The starting design is an antibody Fv that sits on the bacterial ribonuclease VapC, with loops from its heavy chain (HC) and light chain (LC) gathered around one target helix. Every structure and every effect on binding described here is computed by a predictive model, not measured.

Target sequence: MIFDTDVLIWTFRGSRKAAACIEGSEDRSISVISLMELLQGARDGRDARLIKDFLRSFGFRTVPLTENIGHRAVIYMEQHALRSGLRVADALIAATAVENVQPLLSGDSRHFRTIAGLDLIAFKS

Starting design: VH: EVQLVESGGGLVQPGGSLRLSCAASGFTIRRSSIHWVRQAPGKGLEWVASIFPQDGSSSYADSVKGRFTISADTSKNTAYLQMNSLRAEDTAVYYCARLGFTLSSSGEISFYIAYWGQGTLVTVSS VL: DIQMTQSPSSLSASVGDRVTITCRASQSISDYVAWYQQKPGKAPKLLIYSNSYLESGVPSRFSGSRSGTDFTLTISSLQPEDFATYYCQQRDSSSYTITFGQGTKVEIK

Co-folded model of the target and the binder:
Amino acid sequence: MIFDTDVLIWTFRGSRKAAACIEGSEDRSISVISLMELLQGARDGRDARLIKDFLRSFGFRTVPLTENIGHRAVIYMEQHALRSGLRVADALIAATAVENVQPLLSGDSRHFRTIAGLDLIAFKS
Amino acid sequence: EVQLVESGGGLVQPGGSLRLSCAASGFTIRRSSIHWVRQAPGKGLEWVASIFPQDGSSSYADSVKGRFTISADTSKNTAYLQMNSLRAEDTAVYYCARLGFTLSSSGEISFYIAYWGQGTLVTVSS
Amino acid sequence: DIQMTQSPSSLSASVGDRVTITCRASQSISDYVAWYQQKPGKAPKLLIYSNSYLESGVPSRFSGSRSGTDFTLTISSLQPEDFATYYCQQRDSSSYTITFGQGTKVEIK
Repeated sequence: MIFDTDVLIWTFRGSRKAAACIEGSEDRSISVISLMELLQGARDGRDARLIKDFLRSFGFRTVPLTENIGHRAVIYMEQHALRSGLRVADALIAATAVENVQPLLSGDSRHFRTIAGLDLIAFKS
Repeated sequence: EVQLVESGGGLVQPGGSLRLSCAASGFTIRRSSIHWVRQAPGKGLEWVASIFPQDGSSSYADSVKGRFTISADTSKNTAYLQMNSLRAEDTAVYYCARLGFTLSSSGEISFYIAYWGQGTLVTVSS
Repeated sequence: DIQMTQSPSSLSASVGDRVTITCRASQSISDYVAWYQQKPGKAPKLLIYSNSYLESGVPSRFSGSRSGTDFTLTISSLQPEDFATYYCQQRDSSSYTITFGQGTKVEIK
């Protein structure tokens, strides 16, 4: 399962539902884009170290960008950016999920609903 | 129910080797890091080694670096501690432990040992 | 390396006494500690995590607090089952290490 960035943010903000989704998963992954977003949102170096320790200690595999992920994300931006406001990070995260044949768990499902072939699992905090 | 069961302790001479096992049940060892913590007779708790499920990497206390190796076999849901070049000061009860996390009201992550095994005794003596 | 200096190393107390145990971190790397109780021949048992949250089944006479780099465990009214050794523990997320205090043995007076 690929976890969207917001699911981890909700977990770090005390959401028991988000934490339960993580604990219930056997195979945990995030896009490298989500890792970058988490690091960008860190308050200081100590917070960044806590985020990395959590990912390491609880077995989150970081899925790299590939040529195919980039190509698919461009297609998603052509289809959805102007219509639904799909952002670059979302396109790359969705493309990562589709190319790896994994469901995407996200709390902000509005951005992903219209993407064909995406196995979207909506999370409501 | 989460359980951790240590085995493989015993009597060994200085310079000898032992391999400890930690069999996990109620969770898979891919979900959380596994740690070894030891306690010498009449002394406090000392962290020894950790294995991390993200990439299978490990970390060690300075007192055991180069002598001890932690590993895991996910197909058997078991972690191991290979102890080489044993010394008298390595005599201890060895506990297997699983890390947990919690969320403060401010949304900060904190880590603690959520589960402990019952321990296995290693005695290093001539 | 973070060092956790735990004090006192031992204390004698009577049933009903208020008991206070302190851990001091050598550096301000982590804001959170856990507290464990250990009885002879048994594995440690989690009492408190994240400074002040009680583990399930832990009596409310146990409490924890933080002031700067000082972390405190308090037993408001000591009971016969509380005679044990207590340890604080901190996680260093920069080196991925775990550090325990030296322990505090609480004995019957």

Binder residues are marked HC or LC and numbered sequentially along each chain; unmarked residues belong to VapC. CDR-H3 covers a hydrophobic patch made of Phe12, Leu50, Phe54 and Phe58. CDR-H1 and CDR-H2 meet the end of the helix around Arg56 and Ser57, with CDR-H1 also reaching Glu26 and Arg28. The light chain faces Arg46, Arg49 and Asp53. Each design is built on, and compared with, the best so far, called the parent.

HC S32M lengthens a CDR-H1 serine that rests against Phe58. The predicted binding call for S32M is a loss, so the parent stays. Methionine still touches Phe58, but hydrogen bonds from HC Thr28 to Glu26 and from HC Gln54 to Arg56 disappear. The extra bulk probably nudges neighbouring residues out of position.

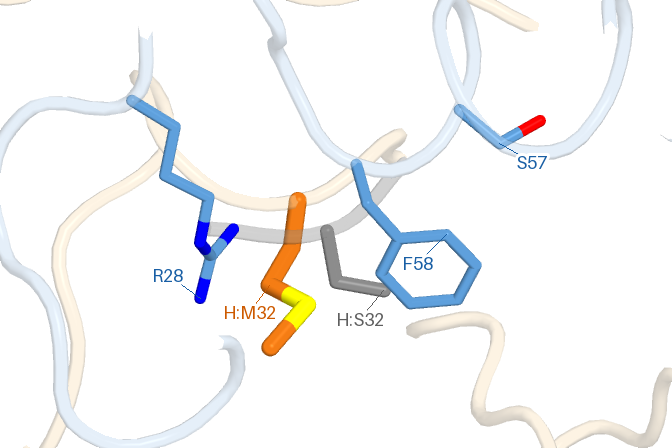
HC S32M, with the old side chain in gray, the new one in orange, and target Arg28, Ser57 and Phe58 in blue. Only one of the repeated predictions is pictured each time, with dashes for its possible hydrogen bonds; the description keeps to bonds found in a majority of the models.

HC S33D puts an acid in place of a serine that lies against target Ser57 and shares a backbone hydrogen bond with it. The computed verdict is a large loss, and the mutation is dropped. No reliable pose emerges, though a carboxylate may be costly to bury so close to the target.

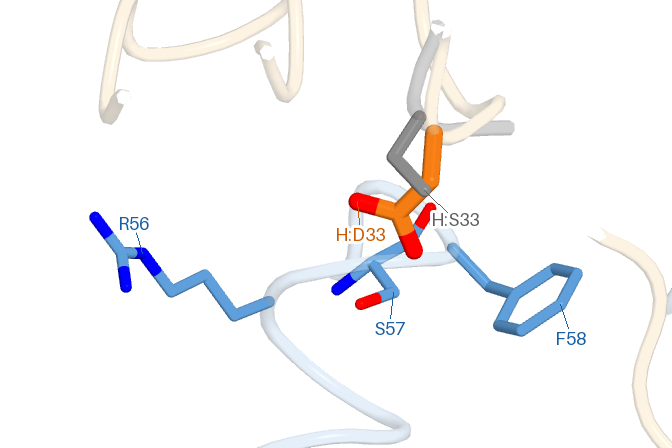
HC S33D laid onto the parent's pose, beside target Arg56, Ser57 and Phe58.

HC T102F/LC R91Y introduces two aromatic rings. HC Thr102 has no consistent target contact, whereas LC Arg91 forms a salt bridge with Asp53 and a hydrogen bond to Ser57. The sequence containing both is predicted to bind far more loosely and is set aside. Its placement is uncertain. Removing the charge partner of Asp53 is a plausible cause, but neither mutation is tested alone.

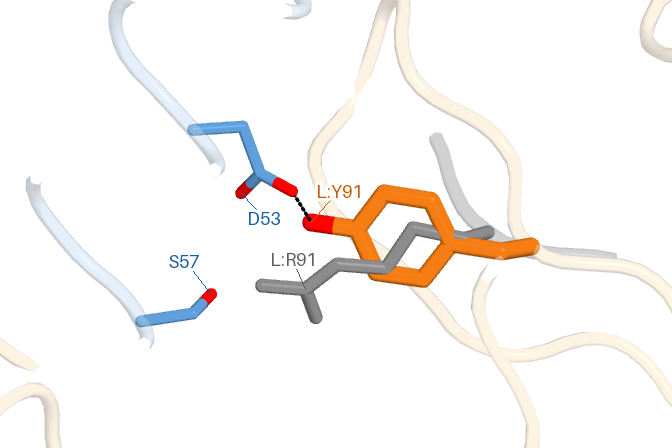
LC R91Y with target Asp53 and Ser57.

LC Y96F removes the hydroxyl from a CDR-L3 ring lying against Asp53 and Arg56. The modelled outcome leaves the complex about as stable as before, and the parent is retained. Phenylalanine touches the same residues, and LC Ser94 picks up a hydrogen bond to Arg49. The hydroxyl appears dispensable.

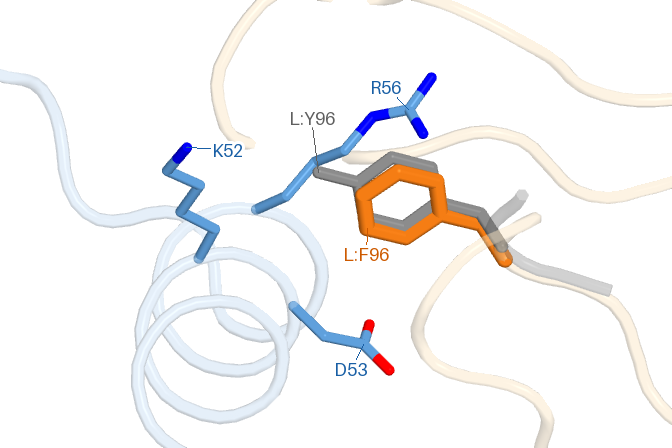
LC Y96F beside target Lys52, Asp53 and Arg56.

HC Q54W replaces a CDR-H2 glutamine that contacts Leu55 and Arg56 and hydrogen-bonds to the backbones of Arg56 and Phe60. The predicted call is a large loss, so glutamine stays. Tryptophan touches only Gly59, while CDR-H1 gives up its bonds to Glu26 and HC Arg31 turns to Asp27 and Gly59. The bulky ring probably cannot fit against the end of the helix as glutamine does, forcing the binder to shift.

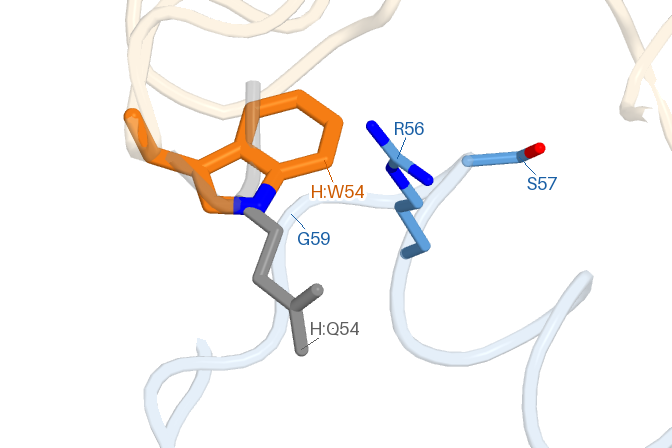
HC Q54W with the parent laid onto the new pose, near target Arg56, Ser57 and Gly59.

LC S93F enlarges a serine that touches Arg49, Leu50 and Asp53 and hydrogen-bonds to the last of these. The computed verdict is neutral, and the parent stands. The ring keeps the same neighbours without that hydrogen bond, while LC Ser94 gains one to Arg49. These changes may roughly cancel.

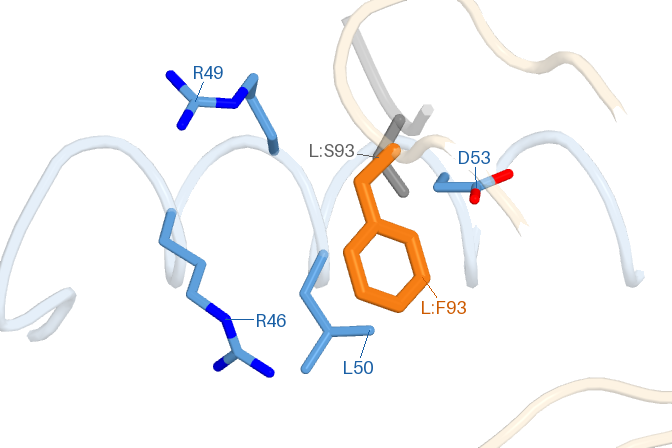
LC S93F among target Arg46, Arg49, Leu50 and Asp53.

LC D31Q/Y96Q puts glutamine in place of both the aspartate paired with Arg46 and the tyrosine lying on Asp53 and Arg56. This sequence is expected to bind much more loosely and is not kept. It yields no dependable pose. Giving up a salt bridge and an aromatic surface could explain the result, but their shares cannot be separated.

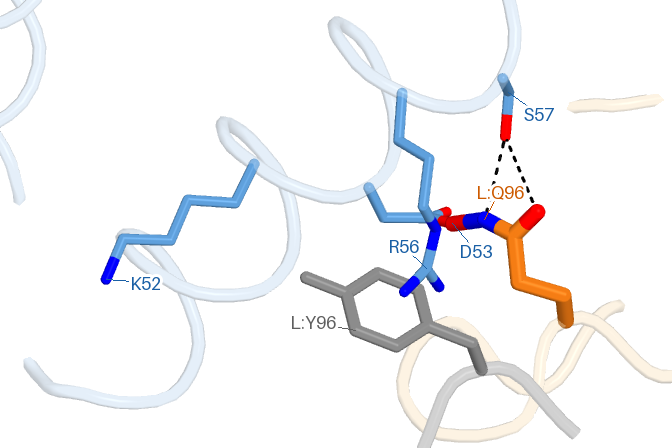
LC Y96Q with target Lys52, Asp53, Arg56 and Ser57.

HC F111N substitutes a small amide for the CDR-H3 ring nestled among Leu50, Asp53, Phe54 and Phe58. The predicted outcome is a strongly destabilized complex, so phenylalanine stays. The variant cannot be placed with confidence. Asparagine is probably too small and polar to cover this largely hydrophobic face of the helix.

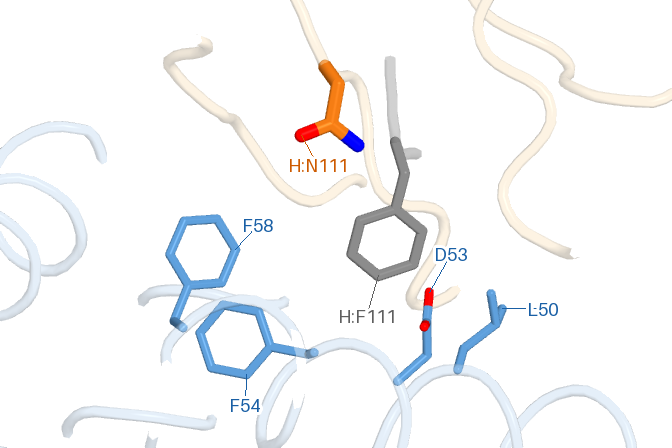
HC F111N among target Leu50, Asp53, Phe54 and Phe58.

HC S33R brings a long, positive side chain to the serine whose backbone pairs with target Ser57. The computed binding call is a large loss, and the parent is unchanged. There is no trustworthy pose to inspect. Since aspartate also fares badly here, the position seems to need a small, uncharged residue.

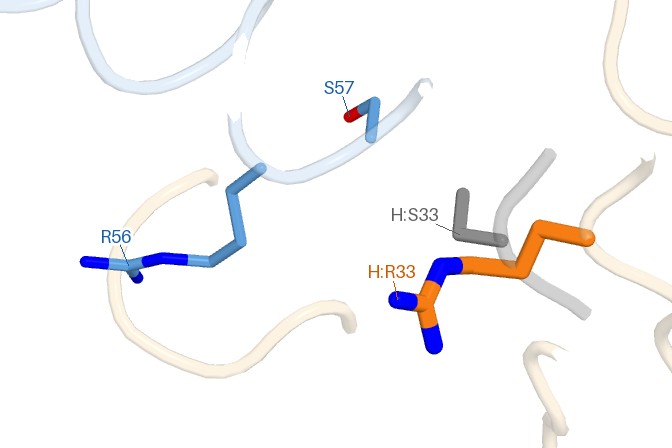
HC S33R beside target Arg56 and Ser57.

HC R31K exchanges one positive residue for another. The arginine forms a salt bridge with Glu26 and a backbone hydrogen bond to Arg28, and also lies close to the positive charge of Arg28. The predicted verdict is a gain, and this design becomes the parent. Lysine keeps both bonds, adds a hydrogen bond to the backbone of Glu23, and avoids the close approach of like charges. Less repulsion and the added bond probably both help.

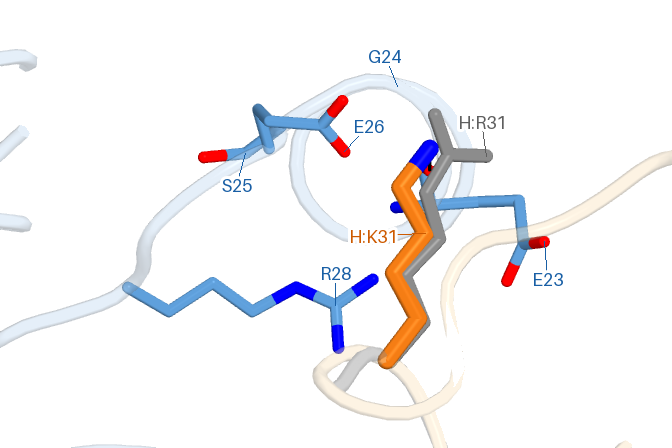
HC R31K with target Glu23, Gly24, Ser25, Glu26 and Arg28.

HC F101Y/L103M alters two CDR-H3 residues. In the current parent, HC Phe101 touches Ala19, Phe54 and Phe58, and HC Leu103 touches Gly14 and Arg16. The sequence containing the pair is predicted to bind more tightly, and both are carried forward. Tyrosine stays on Phe54 and Phe58, while methionine settles against Phe12. HC Ile109 now reaches Ile51, and HC Ser106 and HC Gly107 make backbone hydrogen bonds to Arg43. The whole loop seems better seated, though neither mutation can be credited alone.

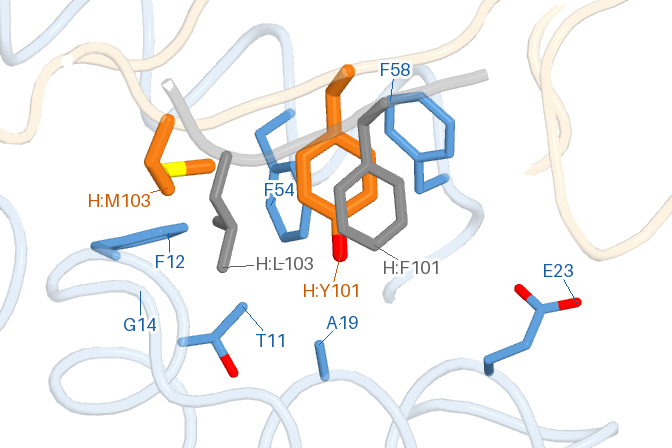
HC F101Y/L103M with target residues including Phe12, Gly14, Ala19, Phe54 and Phe58.

HC S59D adds a negative charge at a CDR-H2 position with no steady hold on the target. The modelled outcome is a more stable complex, making this the new parent. Aspartate forms a salt bridge with Arg56, although the bond from HC Gly107 to Arg43 is lost. The benefit likely comes from giving an arginine already at the interface a charge partner.

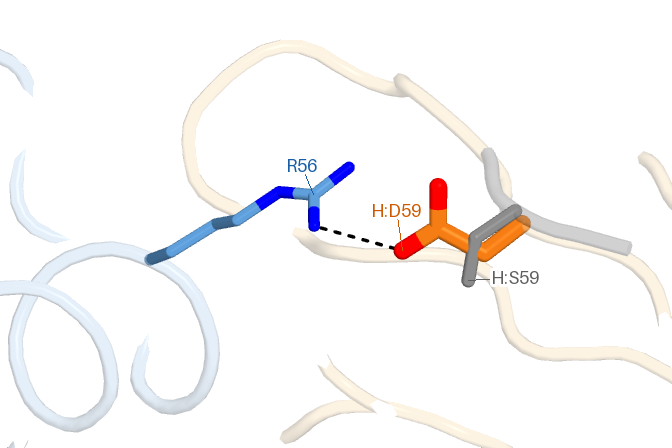
HC S59D with target Arg56.

LC Y96W enlarges the ring that lies on Asp53 and Arg56. The predicted call is a large loss, and tyrosine is retained. Tryptophan keeps those contacts and adds Lys52, but distant residues shift: HC Lys31 nears the like charge of Arg28, HC Tyr101 leaves Thr11, and HC Ser106 loses its bond to Arg43. Given that phenylalanine is tolerated, the larger ring may disturb how the whole Fv sits.

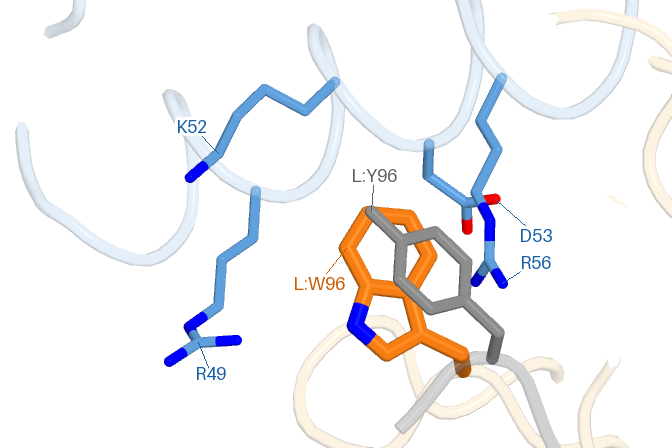
LC Y96W beside target Arg49, Lys52, Asp53 and Arg56.

HC T28G/G107S removes a threonine side chain that touches and hydrogen-bonds to Glu26, and puts serine at a glycine that only grazes Phe12 and Arg43. The computed verdict is neutral, so neither mutation is adopted. HC Gly28 hardly reaches Glu26. HC Ser107 makes a backbone hydrogen bond to Arg43, but HC Glu108 loses its salt bridge to that residue and its contact with Leu50. The changes may offset each other, or these contacts may matter little.

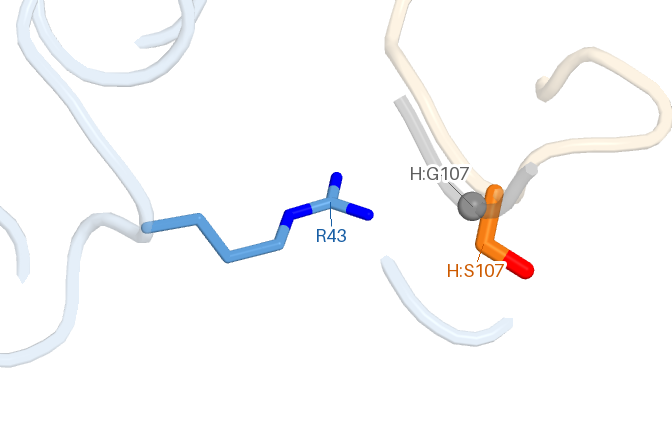
HC G107S with target Arg43.

HC Y101K places a flexible, charged side chain where the parent's ring rests on Thr11, Phe54 and Phe58. The resulting sequence is predicted to bind far more loosely and is discarded. Lysine merely brushes Glu23 and Phe58. HC Thr102 moves onto Phe54 and Phe58, while HC Ser32 and HC Ser33 lose packing against Phe58 and Ser57. This patch appears to need an aromatic partner, which both phenylalanine and tyrosine supply.

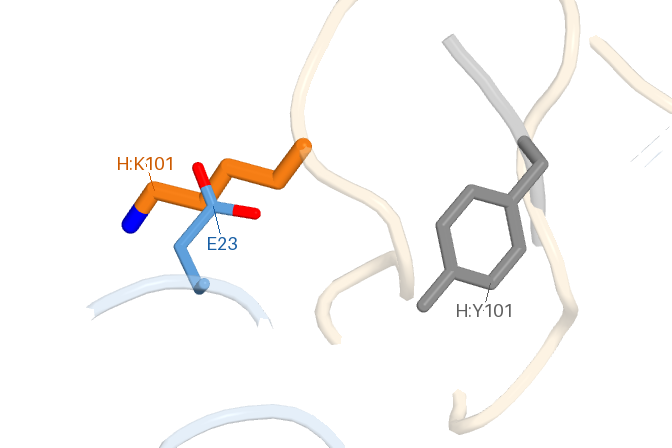
HC Y101K with the parent laid onto the new pose, beside target Glu23.

The best design overall carries HC R31K/S59D/F101Y/L103M and an unchanged light chain. It is predicted to bind far better than the starting design, and its interface is modelled with confidence.

Final design: VH: EVQLVESGGGLVQPGGSLRLSCAASGFTIRKSSIHWVRQAPGKGLEWVASIFPQDGSSDYADSVKGRFTISADTSKNTAYLQMNSLRAEDTAVYYCARLGYTMSSSGEISFYIAYWGQGTLVTVSS VL: DIQMTQSPSSLSASVGDRVTITCRASQSISDYVAWYQQKPGKAPKLLIYSNSYLESGVPSRFSGSRSGTDFTLTISSLQPEDFATYYCQQRDSSSYTITFGQGTKVEIK

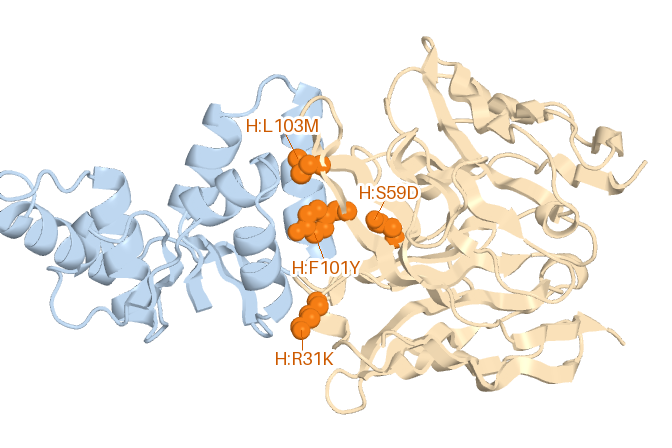
The final complex, with VapC in pale blue, the binder in pale orange, and side chains that differ from the start as orange spheres.

Against VapC, the predictions favor a hydrophobic CDR-H3 core surrounded by matched charges. The core has aromatic rings at HC 101 and HC 111 over Phe54 and Phe58, with HC Met103 and HC Ile109 covering Phe12. At the rim, lysine is preferred to arginine at HC 31, between Glu26 and Arg28, and aspartate to serine at HC 59, opposite Arg56. The best model also pairs LC Arg91 with Asp53, LC Asp31 with Arg46, HC Glu108 with Arg43 and Arg46, and HC Arg98 with Glu23, though none of these binder residues is mutated in isolation.

Where the binder meets the end of the helix, the predictions favor small serines at HC 32 and HC 33 and a glutamine at HC 54 that bonds to the target backbone. LC 96 accepts tyrosine or phenylalanine, and LC 93 has room for a ring without gaining from it. The changes to avoid are added bulk at HC 32, either charge at HC 33, tryptophan at HC 54 or LC 96, and polar or charged side chains in place of the core's aromatic rings.